This site asks an antibody to grip two different surfaces: an extended N-terminal segment with exposed backbone and polar side chains, and a helical face where hydrophobic residues lie among charged ones. The target is a BON domain-containing protein from a Burkholderiales bacterium. All structures and binding outcomes here are computed rather than measured.

Target sequence: MNQANQLTPTPQKLREIANDIAKEAGISPGQVTIQANGNGGYTATVGGVSHSGSLKEVTDWARAEARRLAEESRSDDYGPGGM

Starting antibody Fv: VH: QVQLVQSGAEVKKPGSSVKVSCKASGGSFDDYEIGWVRQAPGQGLEWVGSVLTYFNFKNYARKFQGRVTITADKSSNIAYMELTSLRFEDTAVYYCARAEIDYIEYNDNFVISSYDVWGQGTTVTVSS VL: QSALTQPPSASGSPGQSVTISCTGTYNDVRNYNSVSWYQQHAGKVPKLMIFEVSKRPSGVPDRFSGSKSGNTASLTVSGLQAEDEADYYCSSLDNSDGTWVFGGGTKLTVL

The predicted pose of the binder on its target:
């Protein structure tokens, strides 16, 4: 008998989490998505790369991947032809 | 033990804004919901909103939608509630409280406990 | 969001039992699976007395008990003592949108 307070994130709340991840990393909001995958888990996508798992796992992955993507973008600004 | 310590009393004019802080000591915010509950003089408890700190997952009571912003700073373990366009009816004691989150879900869910630790309250008085 | 309805007052004599009800709407049965009860003495912060319908936090005496039947949760205080005089609030989380609601509160008087 389950009497605990349970919460299932709505698609709108998943978009809010994803947008917050993008904002924290300094990348465009459209580059991060999180969706329920219909079989008990979630899929995050960052810059075309995806990872699936629990909500906490994909959120951790997406934060790390978004930060990596942001750092790659800054590094490309200093390309070898600059000097 | 975890304690929630809130910022001091505020006296504000109608139309202004107030930002109340809530600092956790003796533990991290990461596995908690921080909720905000107010109580006008002689009245009952009224839930304002909350943030699940790990996800920055925010929920607001419909009555406050558009006037309230709840945030958490994970690095300092401080949560904030900002209420704008203050009215005389916003005069109340504002409590923060925490509920434990279990992120080990069976499926797409996570479990939120009840508010087991409460801050001391912050009195906000809206007066002309 | 749905309201939780409590009687505004309740009373009993020392040693008796008092039951406080908390009733939601029909739709709340699907969204409010779990109920918490909070005690608040005058001028004090609320204290969690019951969670998950019937569970007691550490340090809450077993004369406080909770139950739920259909759309109504109940808090029972047995062996009533003077210090039980306080306001009592039920609360639940709407599982669909993650918002909490509190009942209007019940002032318990010990006669």
């Amino acid at each position: 008998m389950n009497q605990a307070n349970q919460l299932t994130p709505t698609p709108q709340k998943l978009r809010e989490i994803a947008n917050d991840i993008a904002k924290e990393a300094g990348i465009s909001p459209g580059q991060v998505t999180i969706q329920a995958n219909g079989n008990g888990g979630y899929t995050a996508t960052v810059g075309g790369v995806s990872h699936s798992g629990s909500l906490k796992e994909v959120t951790d992955w997406a934060r790390a991947e978004a930060r990596r993507l942001a750092e790659e973008s800054r590094s490309d600004d200093y390309g070898p032809g600059g000097m | 033990q975890v304690q929630l310590v809130q910022s001091g009393a505020e006296v504000k004019k109608p139309g202004s804004s107030v930002k109340v802080s809530c600092k956790a000591s003796g533990g991290s915010f990461d596995d908690y919901e921080i909720g905000w509950v107010r109580q006008a003089p002689g009245q009952g408890l009224e839930w304002v909103g909350s943030v699940l700190t790990y996800f920055n997952f925010k929920n607001y009571a419909r009555k406050f939608q558009g006037r309230v912003t709840i945030t958490a700073d994970k690095s300092s373990n401080i949560a904030y509630m900002e209420l704008t366009s203050l009215r005389f009816e916003d005069t109340a004691v504002y409590y923060c409280a925490r509920a434990e989150i279990d992120y080990i879900e069976y499926n797409d869910n996570f479990v939120i406990s009840s508010y087991d630790v409460w801050g001391q309250g912050t009195t906000v008085t809206v007066s002309s | 969001q749905s309201a939780l309805t409590q009687p505004p007052s309740a009373s009993g004599s020392p040693g008796q039992s008092v039951t406080i009800s908390c009733t939601g709407t029909y739709n709340d049965v699907r969204n409010y699976n779990s109920v918490s009860w909070y005690q608040q003495h005058a001028g004090k912060v609320p204290k969690l007395m019951i969670f998950e319908v019937s569970k007691r936090p550490s340090g809450v005496p077993d004369r406080f008990s909770g139950s739920k039947s259909g759309n109504t949760a109940s808090l029972t205080v047995s062996g009533l003592q003077a210090e039980d005089e306080a306001d009592y609030y039920c609360s639940s989380l709407d599982n669909s949108d993650g918002t909490w609601v509190f009942g209007g509160g019940t002032k318990l008087t010990v006669l």

Numbering is sequential along each chain. Antibody residues are marked VH or VL, and unmarked residues belong to the target. Initially, CDR-H2 lies against the helices, while CDR-H3 and the VL loops hold the N-terminal segment. Each round is compared with the parent, the best design so far.

## Round 1

The predicted outcome for VH tyrosine 54 to glutamate, VL asparagine 95 to tryptophan and VL serine 96 to methionine is a loss. No reliable pose emerges. In the parent, VH Tyr54 rests on Lys56 and hydrogen-bonds to Asp60, which could repel a glutamate. Tryptophan may also disturb the hydrogen bond from VL Asn95 to the Gln6 backbone.

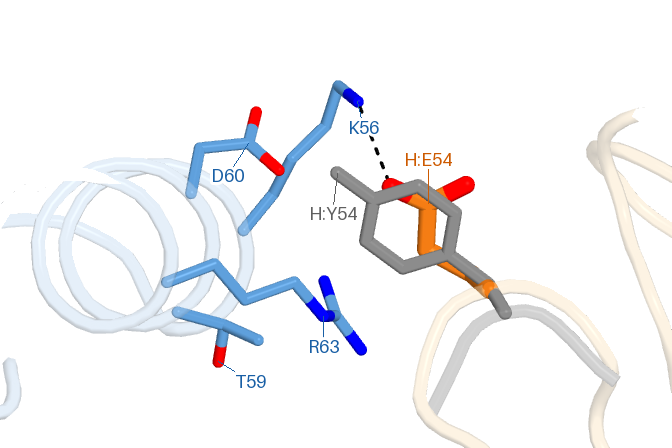
VH tyrosine 54 to glutamate near Lys56, Thr59, Asp60 and Arg63, with the old side chain gray, the new one orange and target residues blue. Dashes in these pictures mark polar contacts in a single prediction; the text follows the consensus of the predictions, so the two can differ.

## Round 2

VH phenylalanine 57 to tyrosine, VH asparagine 107 to glutamate and VL serine 92 to arginine rate as neutral for predicted binding. VH Tyr57 keeps Leu7, Pro9 and Lys13 but loses Ile17, and the other replacements make little or no contact. VH Tyr54 gains Thr59, while VH Asn59 loses its hydrogen bond to Lys13. The parent stays.

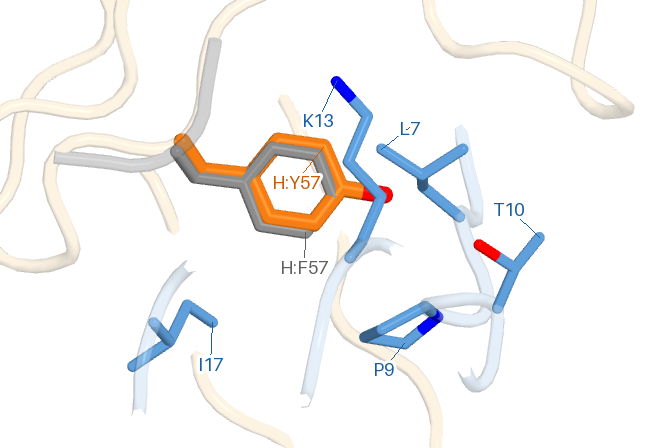
VH phenylalanine 57 to tyrosine near Leu7, Pro9, Lys13 and Ile17.

## Round 3

VL serine 34 to threonine, VL valine 53 to isoleucine and VL glycine 98 to aspartate seem to hurt modelled binding. The pose is unresolved. VL Ser34 normally hydrogen-bonds to the Gln3 backbone and fits against Ala4 and Asn5, where branching may crowd it. Aspartate would also bring charge near hydrophobic Leu7.

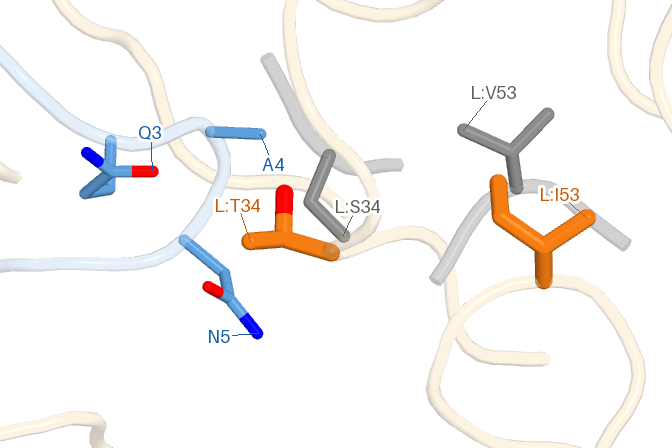
VL serine 34 to threonine and VL valine 53 to isoleucine near Gln3, Ala4 and Asn5.

## Round 4

After VH asparagine 59 to lysine, VH tyrosine 103 to aspartate and VL serine 34 to valine, the antibody is expected to bind far more loosely. Without a dependable pose, the cause is uncertain. Lysine replaces a hydrogen-bond partner of Lys13 with a like charge, and valine lacks the hydroxyl of VL Ser34.

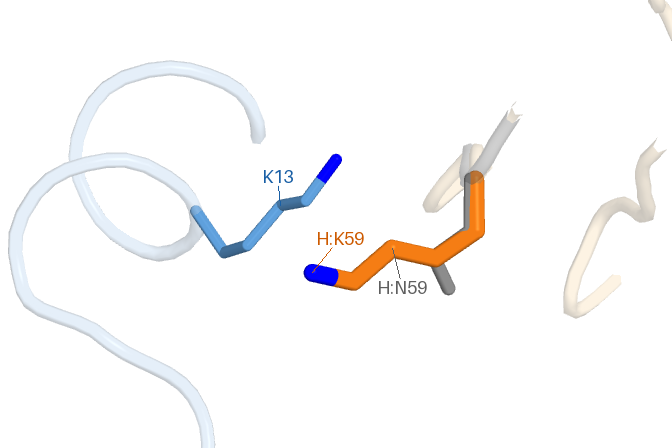
VH asparagine 59 to lysine near Lys13, with the variant laid onto the parent's pose.

## Round 5

With VH tyrosine 103 to aspartate, VH isoleucine 112 to leucine and VL leucine 93 to methionine, predicted recognition is better. VH Leu112 keeps the backbone hydrogen bonds to Asn5 but loses packing on Leu7. VL Met93 meets Asn5 as leucine did, and VH Asp103 makes no stable contact. These contacts leave the gain unexplained. All three replacements carry forward.

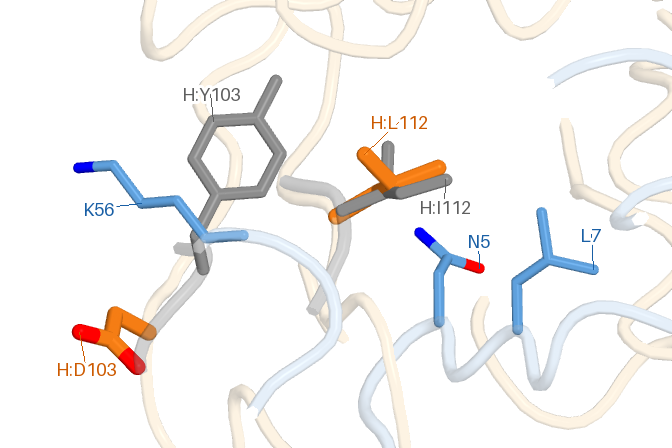
VH isoleucine 112 to leucine and VH tyrosine 103 to aspartate, with Asn5, Leu7 and Lys56.

## Round 6

The computed outcome for VH phenylalanine 55 to isoleucine, VH asparagine 107 to glutamine and VL serine 34 to leucine is a large loss. No pose is trustworthy. The VH Phe55 ring spans Ile17, Leu55, Lys56 and Thr59, a patch that isoleucine may cover poorly. VL Ser34 is also lost, so neither replacement can be blamed alone.

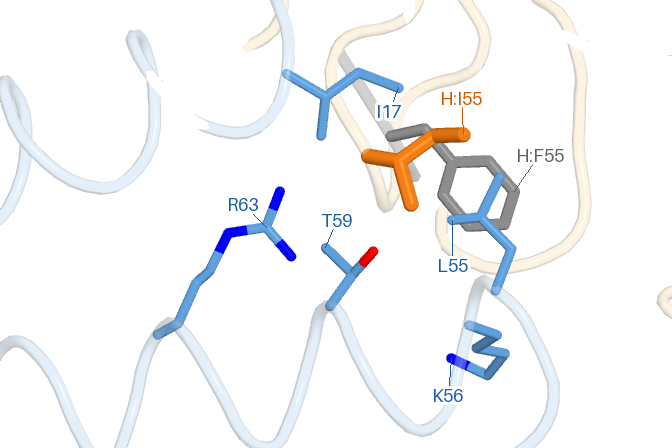
VH phenylalanine 55 to isoleucine near Ile17, Leu55, Lys56 and Thr59.

## Round 7

VH tyrosine 54 to tryptophan, VH serine 114 to asparagine and VL asparagine 95 to tyrosine rate as strongly unfavorable for predicted binding. The complex has no settled pose. Tryptophan remains aromatic but lacks a hydroxyl to offer Asp60, and a ring at VL 95 may fit poorly against Gln6.

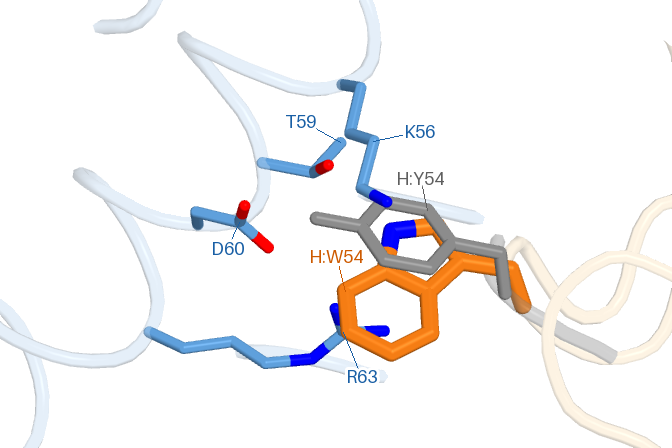
VH tyrosine 54 to tryptophan near Lys56, Thr59, Asp60 and Arg63.

## Round 8

VH tyrosine 54 to arginine, VH leucine 112 to tyrosine and VL serine 34 to proline appear to weaken modelled binding. The pose changes: VH Arg54 and VL Pro34 have no lasting contacts, and VH Tyr112 lies on Pro29 instead of pairing with Asn5. Altering anchors on both target surfaces plausibly displaces the antibody.

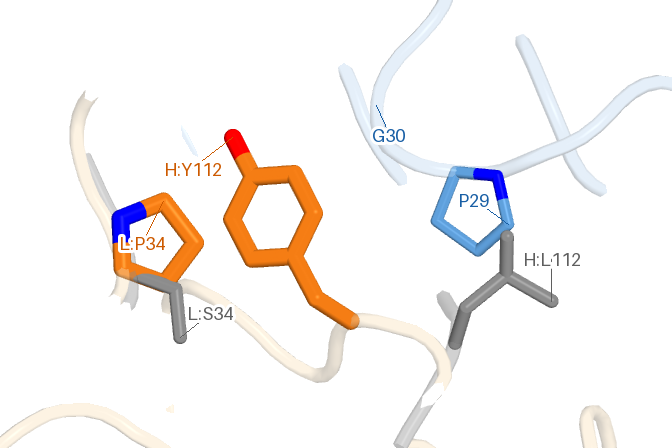
VH leucine 112 to tyrosine and VL serine 34 to proline, with Pro29 and Gly30 drawn and the parent laid onto the new pose.

## Round 9

After VH phenylalanine 57 to leucine, VH phenylalanine 110 to isoleucine and VH valine 111 to isoleucine, the antibody is predicted to bind more tightly. VH Leu57 keeps Lys13 and Ile17 while releasing Leu7 and Pro9. VH Ile110 preserves the backbone pairing with Leu7 and packing on Leu7, Pro9 and Leu55. The longer VH Ile111 now packs against Gln6, and VH Ser113 gains a hydrogen bond to Asn5, suggesting a closer fit. This becomes the parent.

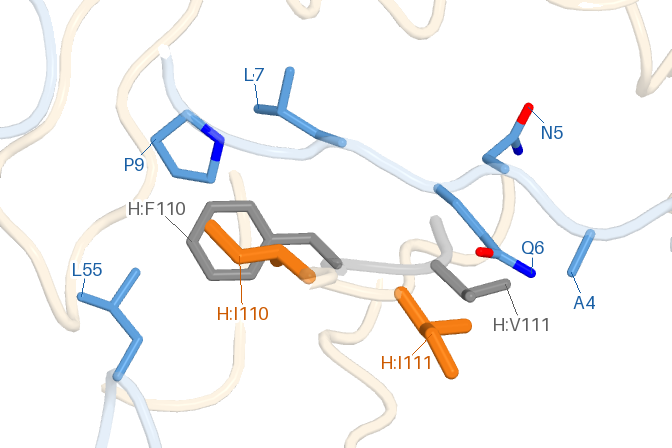
VH phenylalanine 110 to isoleucine and VH valine 111 to isoleucine near Gln6, Leu7, Pro9 and Leu55.

## Round 10

With VH phenylalanine 55 to glutamate, VL glutamate 52 to phenylalanine and VL glycine 98 to isoleucine, computed recognition is much poorer. No credible pose remains. A carboxylate against Ile17 and Leu55 is probably costly, although disturbing the VL Glu52 contacts with Gln3 and Ala4 may contribute.

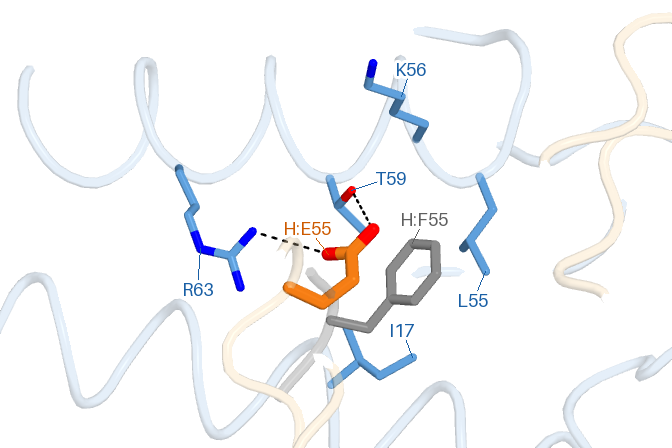
VH phenylalanine 55 to glutamate near Ile17, Leu55, Lys56 and Thr59.

## Round 11

The modelled outcome for VH asparagine 109 to glutamine, VH isoleucine 110 to phenylalanine and VL serine 96 to arginine is a loss. VH Gln109 keeps the hydrogen bond to Thr8 but loses that to Gln6, and VH Ser113 loses its bond to Asn5. Contacts at the other two positions are unchanged, so the longer amide may be responsible.

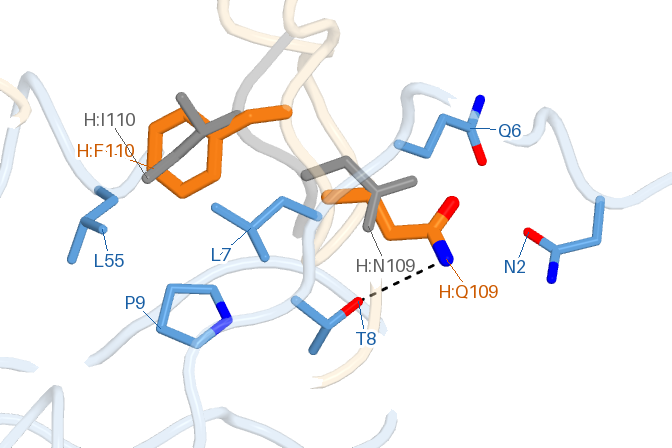
VH isoleucine 110 to phenylalanine and VH asparagine 109 to glutamine near Gln6, Leu7, Thr8 and Pro9.

## Round 12

VH aspartate 31 to leucine, VL valine 53 to isoleucine and VL serine 96 to glycine rate as neutral for expected binding. These positions look peripheral: VH Asp31, initially salt-bridged to Lys56, only grazes it in this parent, and VL Ser96 makes little contact. Packing on Gln3, Asn5 and Pro9 lessens, while VH Tyr54 gains a hydrogen bond to Lys56. The parent stays.

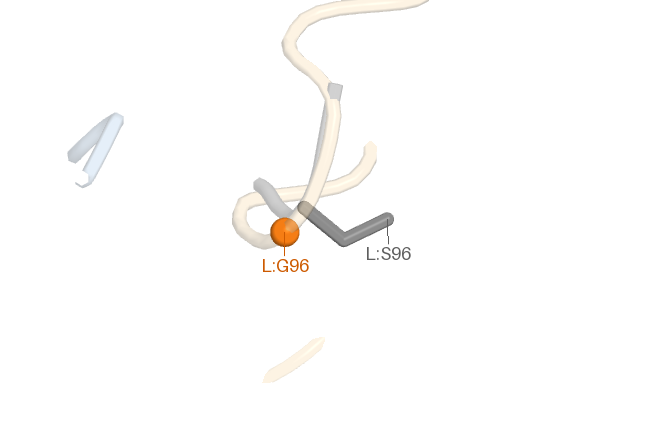
VL serine 96 to glycine, with no target residue close enough to draw.

## Round 13

VH aspartate 103 to tryptophan, VH leucine 112 to tyrosine and VL serine 34 to glutamine seem to hurt predicted binding badly. VH Trp103 retains the contact that aspartate by now makes with Lys56, and VH Tyr112 reaches Leu7. However, VL Gln34 loses the Gln3 hydrogen bond, and VH 112 and 113 each lose one to Asn5. Added bulk may disrupt this polar network.

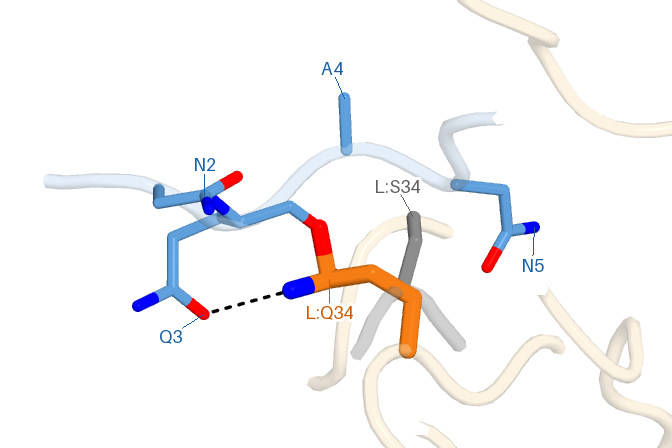
VL serine 34 to glutamine near Asn2, Gln3, Ala4 and Asn5.

## Round 14

After VH aspartate 103 to tyrosine, VL asparagine 33 to glutamine and VL glycine 98 to phenylalanine, the antibody is expected to bind more tightly. Where glycine only brushed Leu7, VL Phe98 covers Leu7, Thr8 and Pro9, a plausible source of the gain. VH Tyr103 keeps Lys56, and VL Gln33 stays marginal. VH Asp108 exchanges a hydrogen bond with Tyr42 for one with the Ser54 backbone. All three replacements are kept.

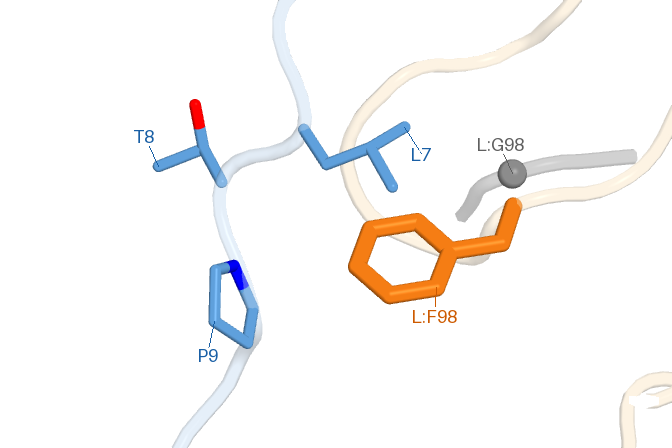
VL glycine 98 to phenylalanine near Leu7, Thr8 and Pro9.

## Round 15

With VH tyrosine 103 to isoleucine, VL glutamine 33 to asparagine and VL serine 34 to tyrosine, modelled recognition is poorer. VH Ile103 keeps Lys56 and VL Asn33 meets Ala4. VL Tyr34 hydrogen-bonds to the Gln6 backbone instead of Gln3, while VH Ile111 loses Ala4 and Gln6. The ring may gain its contacts at the expense of CDR-H3.

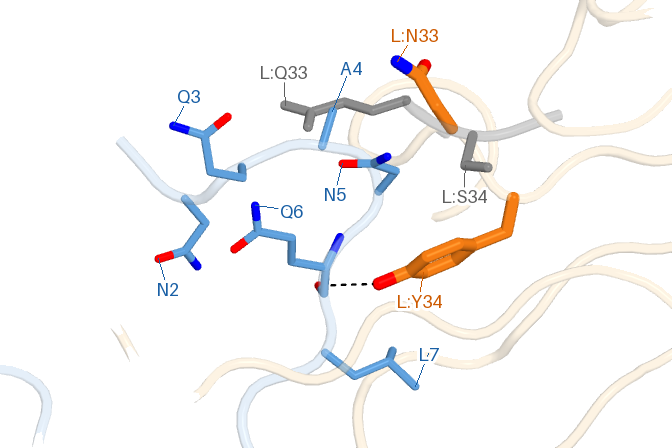
VL serine 34 to tyrosine and VL glutamine 33 to asparagine beside the segment from Asn2 to Leu7.

## Round 16

The predicted outcome for VH isoleucine 111 to valine, VL valine 53 to aspartate and VL phenylalanine 98 to glycine is a loss. Each replacement gives up packing: VH 111 on Ala4 and Gln6, VL 53 on Gln3, and VL 98 on Leu7 through Pro9. New contacts elsewhere apparently do not compensate.

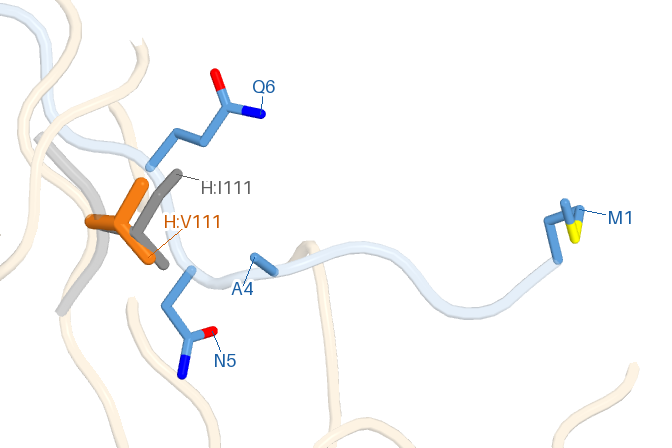
VH isoleucine 111 to valine near Met1, Ala4, Asn5 and Gln6.

## What the target favors

The best design comes from round 14. Its modelled interface is confident, and its predicted binding is far better than that of the starting antibody. It carries VH Leu57, Ile110, Ile111 and Leu112, with VL Gln33, Met93 and Phe98.

Final sequence: VH: QVQLVQSGAEVKKPGSSVKVSCKASGGSFDDYEIGWVRQAPGQGLEWVGSVLTYFNLKNYARKFQGRVTITADKSSNIAYMELTSLRFEDTAVYYCARAEIDYIEYNDNIILSSYDVWGQGTTVTVSS VL: QSALTQPPSASGSPGQSVTISCTGTYNDVRNYQSVSWYQQHAGKVPKLMIFEVSKRPSGVPDRFSGSKSGNTASLTVSGLQAEDEADYYCSSMDNSDFTWVFGGGTKLTVL

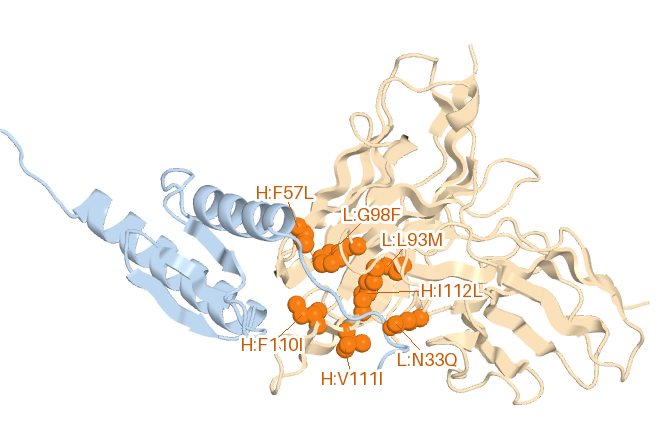
The final complex, with the target pale blue, the antibody pale orange and side chains that differ from the start as orange spheres.

Because replacements come in groups, individual preferences are inferences. On the helices, the predictions favor VH Tyr54 for packing and hydrogen bonding to Asp60, and aromatic VH Phe55 against Ile17 and Leu55. Neutral amides at VH 56 and 59 pair with Asp20 and Lys13, and leucine suffices at VH 57.

Along the N-terminal segment, they favor aliphatic residues at VH 110 to 112, with backbone pairing to Leu7 and Asn5, and a VL Phe98 ring over Leu7 through Pro9. Short polar side chains suit VL Ser34, VL Asn95 and VH Asn109.

The predictions argue against charge at VH 54 or 55, lysine facing Lys13, and rings at VH 112 or VL 95. VL Ser34 is best left alone, since every variant replacing it, even with threonine, is predicted to bind less well.